# An antibody Fv against a Methylorubrum DUF6894 protein

A phenylalanine stands out from a helix of the target, a DUF6894 domain-containing protein from Methylorubrum, with aliphatic side chains on nearby turns and acidic loops alongside. The binder is an antibody Fv, numbered sequentially along each chain. All structures here are computer models, and every effect on binding is predicted from them rather than measured.

Target sequence: MPRYFFDVEDGDRTVDEVGMELEGPRAAAVEAMKTLLEIGRFEVVIKDERRLTGVVRDESGKSVYRTEMAIEADWIINDGQARVPA

Starting Fv: VH: QVQLVQSGAEVKKPGSSVKVSCKASGGTFSFFYVGWVRQAPGQGLEWVGSVFPAKGTANYARKFQGRVTITADKSSNIAYMELTSLRFEDTAVYYCARGYQSVEKRKKGNYYGFFDVWGQGTTVTVSS VL: QSALTQPPSASGSPGQSVTISCTGTYNNIGKTNGVSWYQQHAGKVPKLMIFEVNLRPSGVPDRFSGSKSGNTASLTVSGLQAEDEADYYCSSVDISLNAVVFGGGTKLTVL

Structure prediction before any mutation:
């Protein structure tokens, strides 16, 4: 089976040096999305990380898939009660 | 939901070896680490070692250095711990656990943090 | 002997608060925000209660809280309930050893 490598970026890149054998690029894309969601549930609360990027590389080192997780959040402020919680 | 399922109980003689497996289902080891933590009867938790599969590197507690090998196969989602030259005091429940360390700390070379999912444990009994 | 020092036992009555301490060094508690706490009921596997000093995983009640001051981390269980009776372990990463360390455990009894 082909081997794919999953990198995570949050300003800098964490490189996957081992990779994973998968049936093809669609399976690799699904795995990348699942991994980013798993990482995201910790990164959001640890450092308020709102944007993570995953990149899939094939055996030749070529990037073949990119996925991004982003959270957009804002406080809803009513007139006369305009205070952002701490 | 990620679950970790470990291989069955082992009874071993002093001087022999044991290899315990840990399979993840419903999730992956990618960009998580796998650790092994043991608990002797009536005792506390003791870290044996961990592996970070994306780097293919492992680190071990000093007291186990030279007797333990921890590996992970990302394609099968199976991790292994092999402990050699078994002694009576190695009698314990051995847990595998999936762990996480933040991206920022990993960039600084710090791969190990907290354990979020634990296996059911594997009892290893060393007796003559 | 454990790298992190916990009291061997703690107790409280239902509805009270109990605090369990975890004392280490600059390299394993003071310098880092990597402290975690695990609950283990008799005969059960450990469960993560607190990570990164004071964060709770989904499903952990907010009556469990964590804090740190200097080289000492603390777990506080407020509104104590019978099911809180368990062993509690602190854990952290020792930066100088690049190793996970555990406390010796605290047996929490609900009176």
């Amino acid at each position: 089976m082909p081997r794919y490598f999953f990198d995570v970026e949050d300003g800098d890149r964490t490189v996957d040096e081992v990779g994973m054998e998968l049936e093809g690029p669609r399976a690799a894309a699904v795995e990348a999305m699942k991994t980013l969601l798993e990482i995201g549930r910790f990164e959001v609360v640890i450092k308020d990380e709102r944007r993570l990027t995953g990149v899939v590389r094939d055996e030749s080192g070529k990037s073949v898939y990119r996925t991004e997780m982003a959270i957009e959040a804002d406080w809803i402020i009513n007139d006369g009660q305009a205070r952002v919680p701490a | 939901q990620v679950q970790l399922v470990q291989s069955g109980a082992e009874v071993k003689k002093p001087g022999s070896s044991v290899k315990v497996s840990c399979k993840a289902s419903g999730g992956t080891f990618s960009f998580f680490y796998v650790g092994w933590v043991r608990q002797a009867p009536g005792q506390g938790l003791e870290w044996v070692g961990s592996v970070f599969p994306a780097k293919g590197t492992a680190n071990y507690a000093r007291k186990f250095q030279g007797r333990v090998t921890i590996t992970a196969d990302k394609s099968s989602n199976i991790a292994y711990m092999e402990l050699t030259s078994l002694r009576f005091e190695d009698t314990a429940v051995y847990y595998c656990a999936r762990g996480y360390q933040s991206v920022e700390k990993r960039k600084k070379g710090n791969y190990y943090g907290f354990f979020d999912v634990w296996g059911q444990g594997t009892t290893v009994t060393v007796s003559s | 002997q454990s790298a992190l020092t916990q009291p061997p036992s703690a107790s409280g009555s239902p509805g009270q608060s109990v605090t369990i301490s975890c004392t280490g060094t600059y390299n394993n508690i003071g310098k880092t925000n990597g402290v975690s706490w695990y609950q283990q009921h008799a005969g059960k596997v450990p469960k993560l209660m607190i990570f990164e000093v004071n964060l709770r995983p989904s499903g952990v009640p907010d009556r469990f809280s964590g804090s740190k001051s200097g080289n000492t981390a603390s777990l506080t269980v407020s509104g104590l309930q019978a099911e809180d009776e368990a062993d509690y372990y602190c854990s952290s990463v020792d930066i100088s050893l690049n190793a996970v360390v555990f406390g010796g455990g605290t047996k929490l009894t609900v009176l």

That phenylalanine is target Phe42. At the start it is surrounded by heavy-chain Phe32, Tyr100, Phe114 and Asp116 and light-chain Phe51, while CDR-H2 runs along the target loop at Glu17 and Val18. Each design is built on the best so far, the incumbent, and compared with it.

## Around target Phe42 and Ile46

Glycine in place of heavy-chain Ser30, together with leucine in place of heavy-chain Phe114, is predicted to impair binding. In the incumbent, Ser30 only grazes target Met20 and Thr35, while Phe114 rests against target Phe42. The mutant cannot be placed on the target with confidence, so its contacts are unknown. Glycine may loosen CDR-H1, or leucine may be a poor substitute for an aromatic ring, but the two effects cannot be separated. The starting Fv stays.

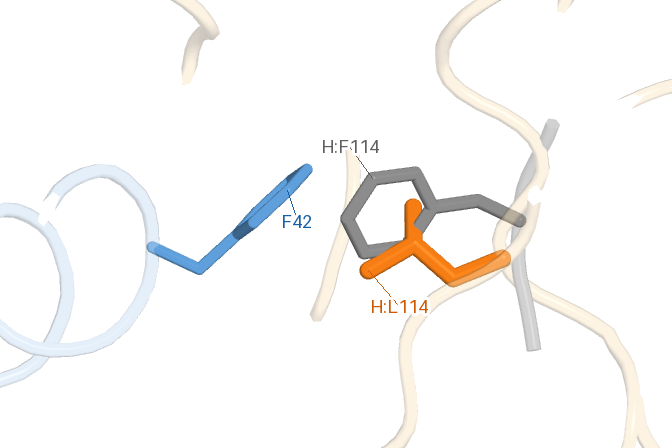
Leucine (orange) in place of heavy-chain Phe114 (gray), with target Phe42 in blue. Only one of the repeated predictions is pictured each time, with dashes for its possible hydrogen bonds; the discussion ignores those that don't recur across predictions.

Asparagine in place of heavy-chain Tyr100, with valine in place of light-chain Glu52, is predicted to be harmless but no improvement, and neither is kept. Tyr100 lies across target Ile39, Phe42 and Glu43 and hydrogen-bonds to the glutamate, whereas asparagine merely brushes Phe42. Valine meets target Ile46 as Glu52 does. Heavy-chain Ser102 leaves Ile46 and Val103 leaves Glu43, but other heavy-chain residues step in: Phe32 reaches target Ile39, Phe52 reaches Thr14, and Tyr112 reaches Ile46. This redistribution may offset the loss of the tyrosine.

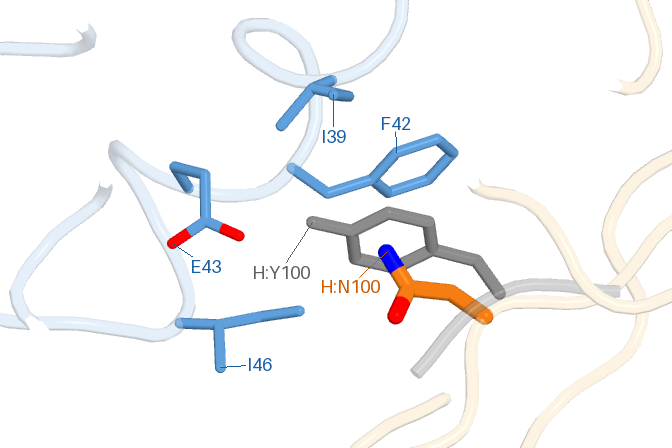
Asparagine in place of heavy-chain Tyr100, with target Ile39, Phe42, Glu43 and Ile46.

With isoleucine in place of light-chain Glu52 as the only mutation, predicted affinity is lower, and the incumbent stands. A hydrophobic side chain looks reasonable for this CDR-L2 position beside target Ile46, yet the model finds no dependable arrangement for the complex. Valine is tolerated here, albeit alongside another mutation, so hydrophobicity alone is an unlikely cause. The contacts leave the result unexplained.

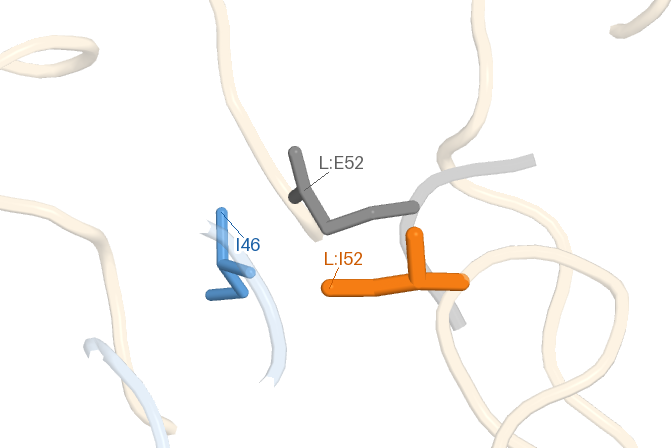
Isoleucine in place of light-chain Glu52, next to target Ile46.

## The first two heavy-chain loops

Threonine in place of heavy-chain Pro53 is predicted to improve binding, and this design becomes the incumbent. Neither side chain does more than skim target Val18. The differences lie elsewhere in the heavy chain: framework Lys74 now leans on Val18, and Thr28 loses its hydrogen bond to target Glu31. Proline restricts the backbone, so removing it may let CDR-H2 and its neighbors settle better along the target loop.

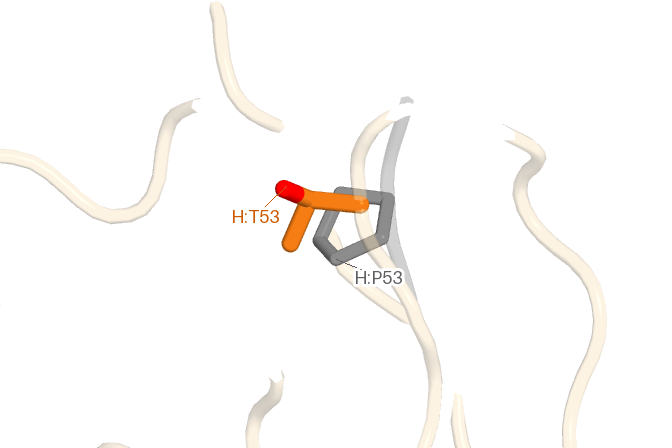
Threonine in place of heavy-chain Pro53, with no target residue near enough to be drawn.

Alanine in place of heavy-chain Gly27 leaves predicted affinity about the same and is not adopted. Both residues make only marginal contact with target Glu38. This edge of CDR-H1 seems to have room for a methyl group but little for it to grip.

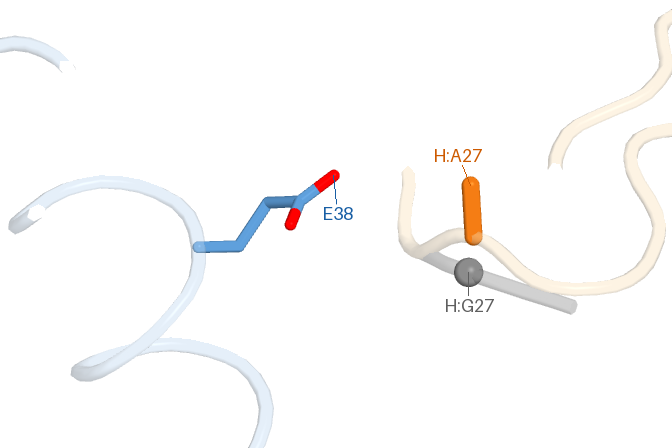
Alanine in place of heavy-chain Gly27, near target Glu38.

## The charged stretch of CDR-H3

Lysine in place of heavy-chain Glu104 is predicted to be neutral, so the glutamate stays. Glu104 hardly reaches target Lys47. The lysine lies against target Asp10 and Lys47 and forms a salt bridge with target Glu49, while heavy-chain Ser102 gains a hydrogen bond to target Glu43. Ion pairs at an exposed rim compete with water, which may be why these additions count for so little.

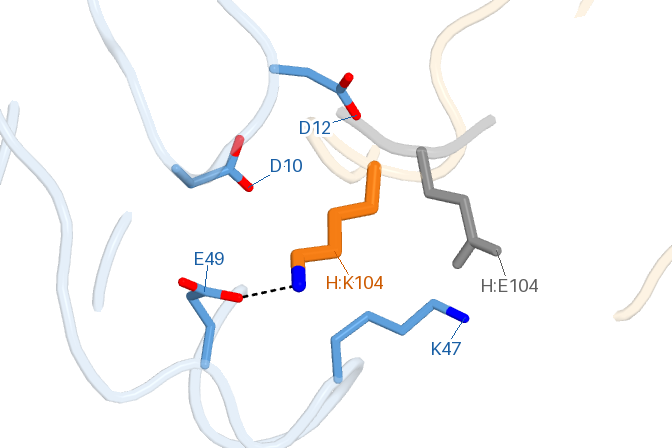
Lysine in place of heavy-chain Glu104, among target Asp10, Asp12, Lys47 and Glu49.

Glycine in place of heavy-chain Lys107 is also predicted to make little difference, and the incumbent is unchanged. The lysine's contact and salt bridge with target Asp12 disappear, and glycine holds no lasting contact. However, heavy-chain Lys108 takes over the pairing with Asp12, Glu104 pairs with target Lys47, and Phe52 meets target Thr14. A loop this rich in charges can apparently swap one partner for another.

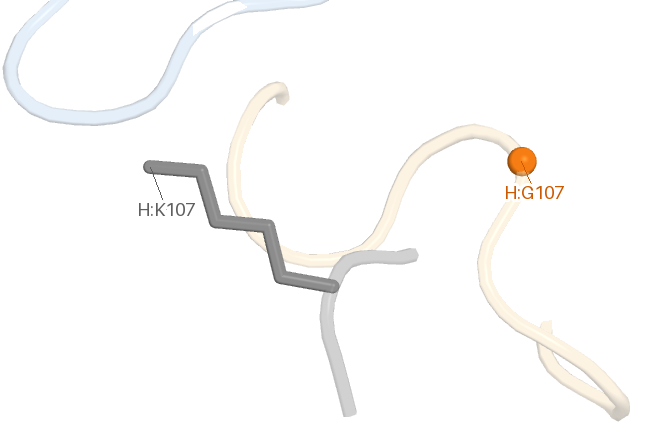
Glycine in place of heavy-chain Lys107, with the old binder laid onto the new pose and no target residue close enough to show.

## Where CDR-H1 meets strand and helix

Predicted affinity is higher with asparagine in place of heavy-chain Ser30, and the mutation joins Thr53 in the incumbent. Serine by now rests against target Thr35. Asparagine keeps that contact, adds a hydrogen bond to the threonine and extends to target Phe6 on the strand. Heavy-chain Thr28 also recovers its hydrogen bond to target Glu31, and Lys74 touches target Met20. The longer amide plausibly suits a spot that offers both a hydroxyl to bond with and a ring to lie against.

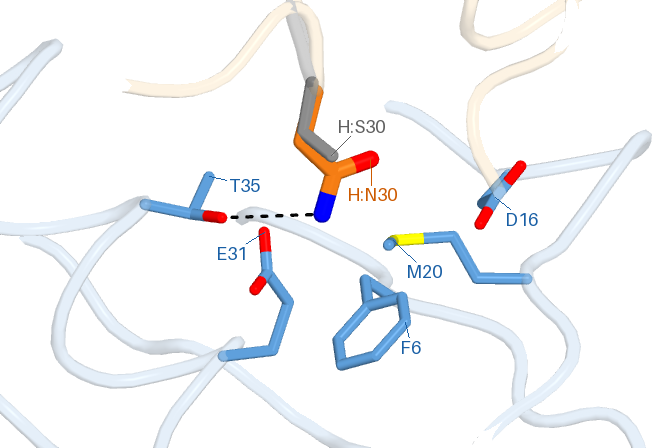
Asparagine in place of heavy-chain Ser30, with target Phe6, Asp16, Met20, Glu31 and Thr35.

## The rim of the interface

Asparagine in place of heavy-chain Ser102 is predicted to be harmless, with no gain to carry forward. Either residue sits against target Ile46 in CDR-H3. An isoleucine side chain offers no hydrogen-bonding partner, so the amide probably has nothing to add.

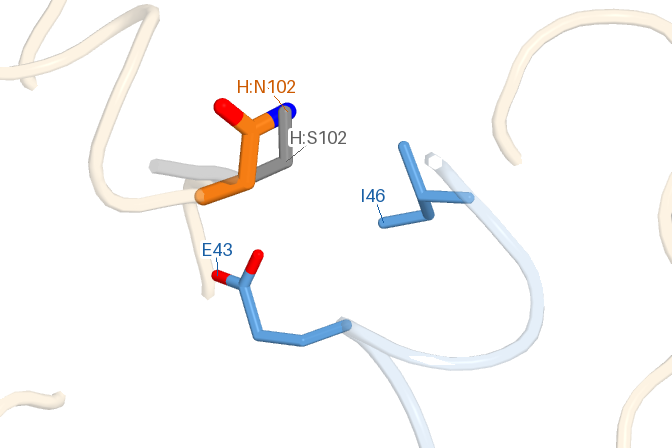
Asparagine in place of heavy-chain Ser102, beside target Glu43 and Ile46.

Lysine in place of heavy-chain Arg106 has no clear effect on predicted binding, and arginine is retained. Its fleeting touch on target Thr14 gives way to no stable contact, while heavy-chain Asn30 picks up target Met20. The CDR-H3 charge is conserved, and there seems to be little to lose.

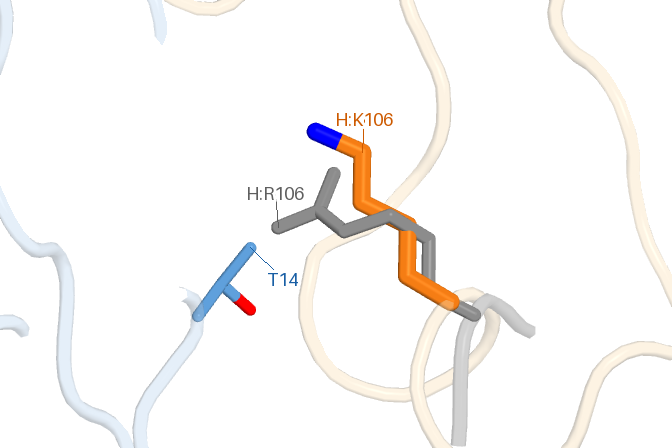
Lysine in place of heavy-chain Arg106, near target Thr14.

With threonine in place of heavy-chain Ala58, predicted affinity is essentially unchanged, and the incumbent holds. Neither residue at this CDR-H2 position engages the target consistently, which fits the flat result.

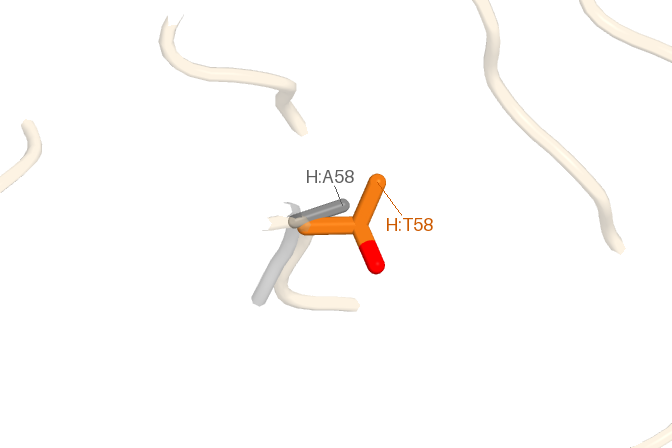
Threonine in place of heavy-chain Ala58, too far from the target for any of its residues to be drawn.

Arginine in place of heavy-chain Lys107 is predicted to be neither helpful nor harmful, and is set aside. In this incumbent the lysine simply lies against target Asp12. Arginine keeps that contact and forms salt bridges with target Asp10 and Asp12, but also approaches the positive charge of target Lys47. Repulsion might offset attraction, although glycine fares the same, and the simpler reading is that this side chain matters little.

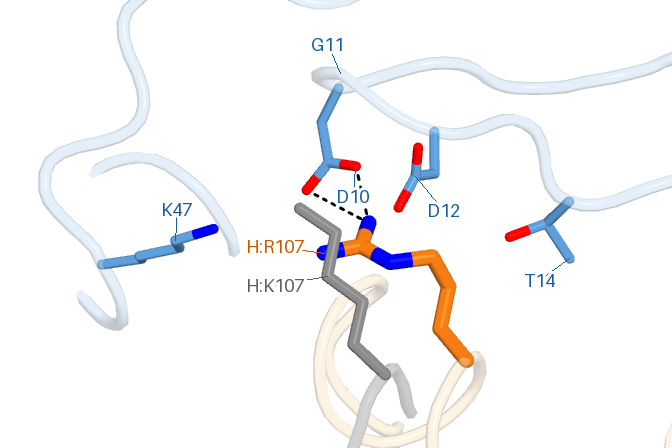
Arginine in place of heavy-chain Lys107, with target Asp10, Gly11, Asp12, Thr14 and Lys47.

Valine in place of light-chain Leu55 leaves predicted binding much as it is, so leucine remains. Leucine spans target Val45 and Ile46, while the shorter valine reaches only Val45. Light-chain Phe51 and Glu52 also cover Ile46, which may make the lost contact dispensable.

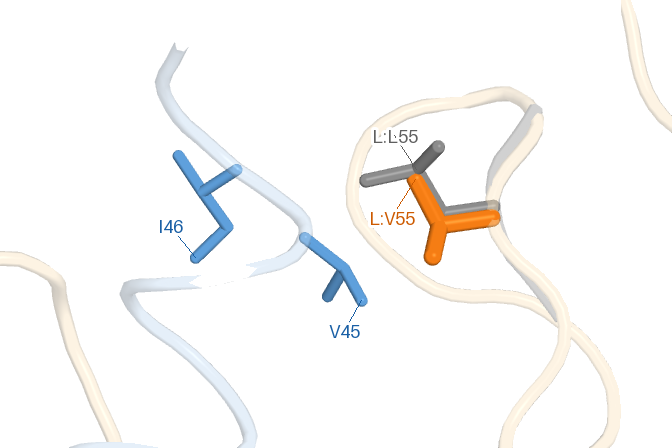
Valine in place of light-chain Leu55, against target Val45 and Ile46.

## The aromatic pair of CDR-H1

Histidine in place of heavy-chain Phe32 is predicted to be harmful, and the phenylalanine stays. Its ring nestles against target Glu38, Ile39 and Phe42, and histidine trades all of that for a hydrogen bond to Glu38. Heavy-chain Phe31 gains target Ile39, and Asn30 shifts its packing from target Thr35 to Met20. Farther off, heavy-chain Val103 loses target Asp10 and its backbone hydrogen bond to target Glu43. A smaller, polar ring appears to cover this largely hydrophobic patch of helix poorly.

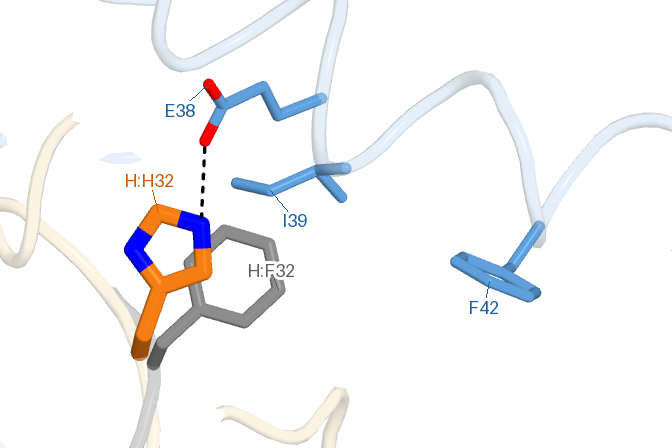
Histidine in place of heavy-chain Phe32, with target Glu38, Ile39 and Phe42.

Asparagine in place of heavy-chain Phe31 is predicted to be harmless, though it does not displace the incumbent. The phenylalanine spreads over target Phe6, Asp7, Val8, Thr14 and Asp16. Asparagine keeps only Val8, and heavy-chain Asn30 gains target Met20. The contacts do not explain why so large a loss is tolerated, a reminder that a broad footprint need not mean a large contribution.

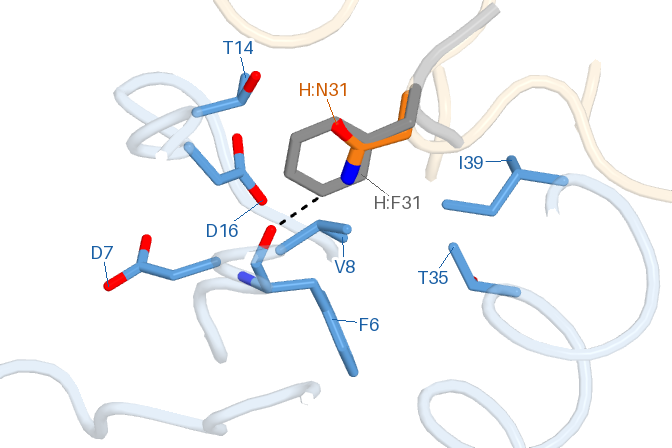
Asparagine in place of heavy-chain Phe31, with target residues including Phe6, Val8, Thr14 and Asp16.

## The acidic loop and the helix face

Serine in place of heavy-chain Ala54, combined with glutamate in place of heavy-chain Asp116, is predicted to be helpful, and both enter the incumbent. Serine preserves the backbone-to-backbone hydrogen bond with target Glu17 and adds contact with target Asp16. In CDR-H3, glutamate keeps the aspartate's salt bridge to target Arg41 and its contact with Phe42. Heavy-chain Phe31 gains target Ile39, while Asn30 packs less closely with target Thr35 and Lys74 leaves target Met20. A snugger CDR-H2 or the longer reach of glutamate could be responsible, and neither mutation is tested alone.

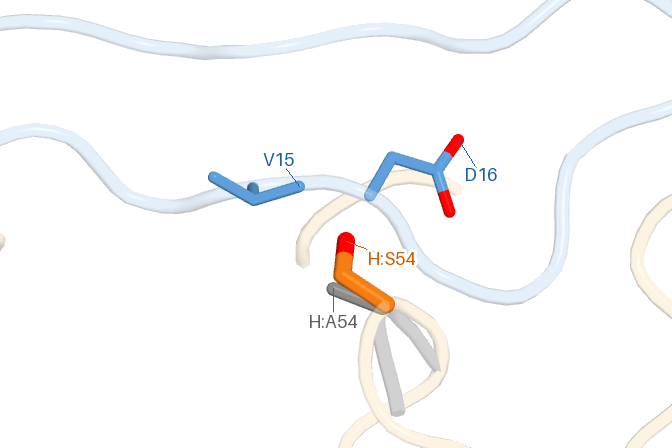
Serine in place of heavy-chain Ala54, beside target Val15 and Asp16.

On this new background, histidine in place of heavy-chain Phe32 is predicted to impair binding severely, and it is rejected. Where phenylalanine contacts target Glu38, Ile39 and Phe42, histidine scarcely reaches Glu38, and the Fv shifts on the target. Heavy-chain Tyr100 moves onto Glu38, giving up Ile39 and its hydrogen bond to target Glu43. Heavy-chain Phe52 leaves target Thr14, while Phe31 picks up target Phe6 and Thr35. Both histidine designs disturb contacts well beyond the mutation, suggesting that Phe32 helps set the position of the whole Fv.

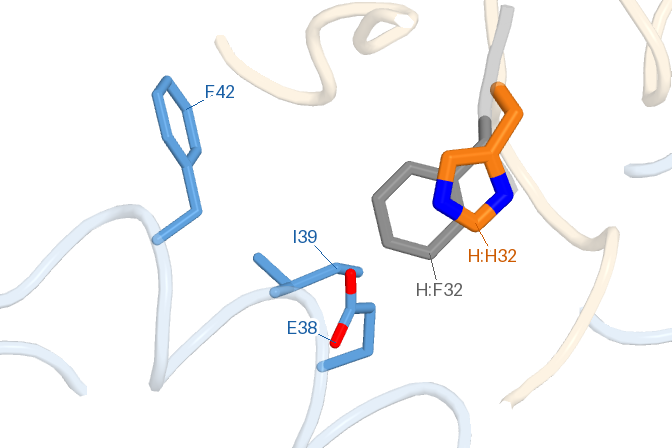
Histidine in place of heavy-chain Phe32 on the updated incumbent, with target Glu38, Ile39 and Phe42.

## What the target asks of a binder

The best design carries heavy-chain Asn30, Thr53, Ser54 and Glu116, with the light chain unchanged. Its interface is modelled with confidence, and its predicted binding is far better than that of the starting Fv.

Final Fv: VH: QVQLVQSGAEVKKPGSSVKVSCKASGGTFNFFYVGWVRQAPGQGLEWVGSVFTSKGTANYARKFQGRVTITADKSSNIAYMELTSLRFEDTAVYYCARGYQSVEKRKKGNYYGFFEVWGQGTTVTVSS VL: QSALTQPPSASGSPGQSVTISCTGTYNNIGKTNGVSWYQQHAGKVPKLMIFEVNLRPSGVPDRFSGSKSGNTASLTVSGLQAEDEADYYCSSVDISLNAVVFGGGTKLTVL

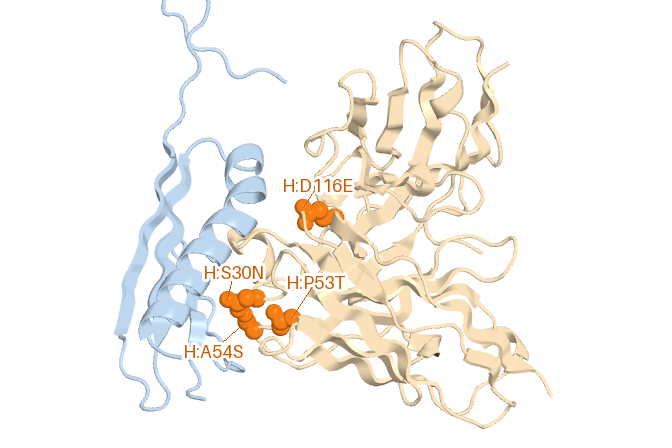
The final complex, with the target in pale blue, the binder in pale orange and the side chains that differ from the start as orange spheres.

The predictions favor hydrophobic cover for the target helix around Ile39 and Phe42, most clearly a phenylalanine at heavy-chain 32. Heavy-chain Tyr100 and Phe114 and light-chain Phe51 complete that cover, though none is tested alone. At its border, an acid at heavy-chain 116 pairs with target Arg41, and heavy-chain Arg98 pairs with target Glu38.

Toward the strand and acidic loop, the models prefer an amide at heavy-chain 30, able to reach target Phe6 and bond to Thr35, and threonine over proline at heavy-chain 53. A small residue at heavy-chain 54 maintains the backbone pairing with target Glu17, with serine favored in company with Glu116.

The predictions argue against histidine at heavy-chain 32, isoleucine at light-chain 52, and glycine at heavy-chain 30 combined with leucine at 114. They offer little reward for extra salt bridges from heavy-chain 104 or 107, where the target seems content with quite different side chains.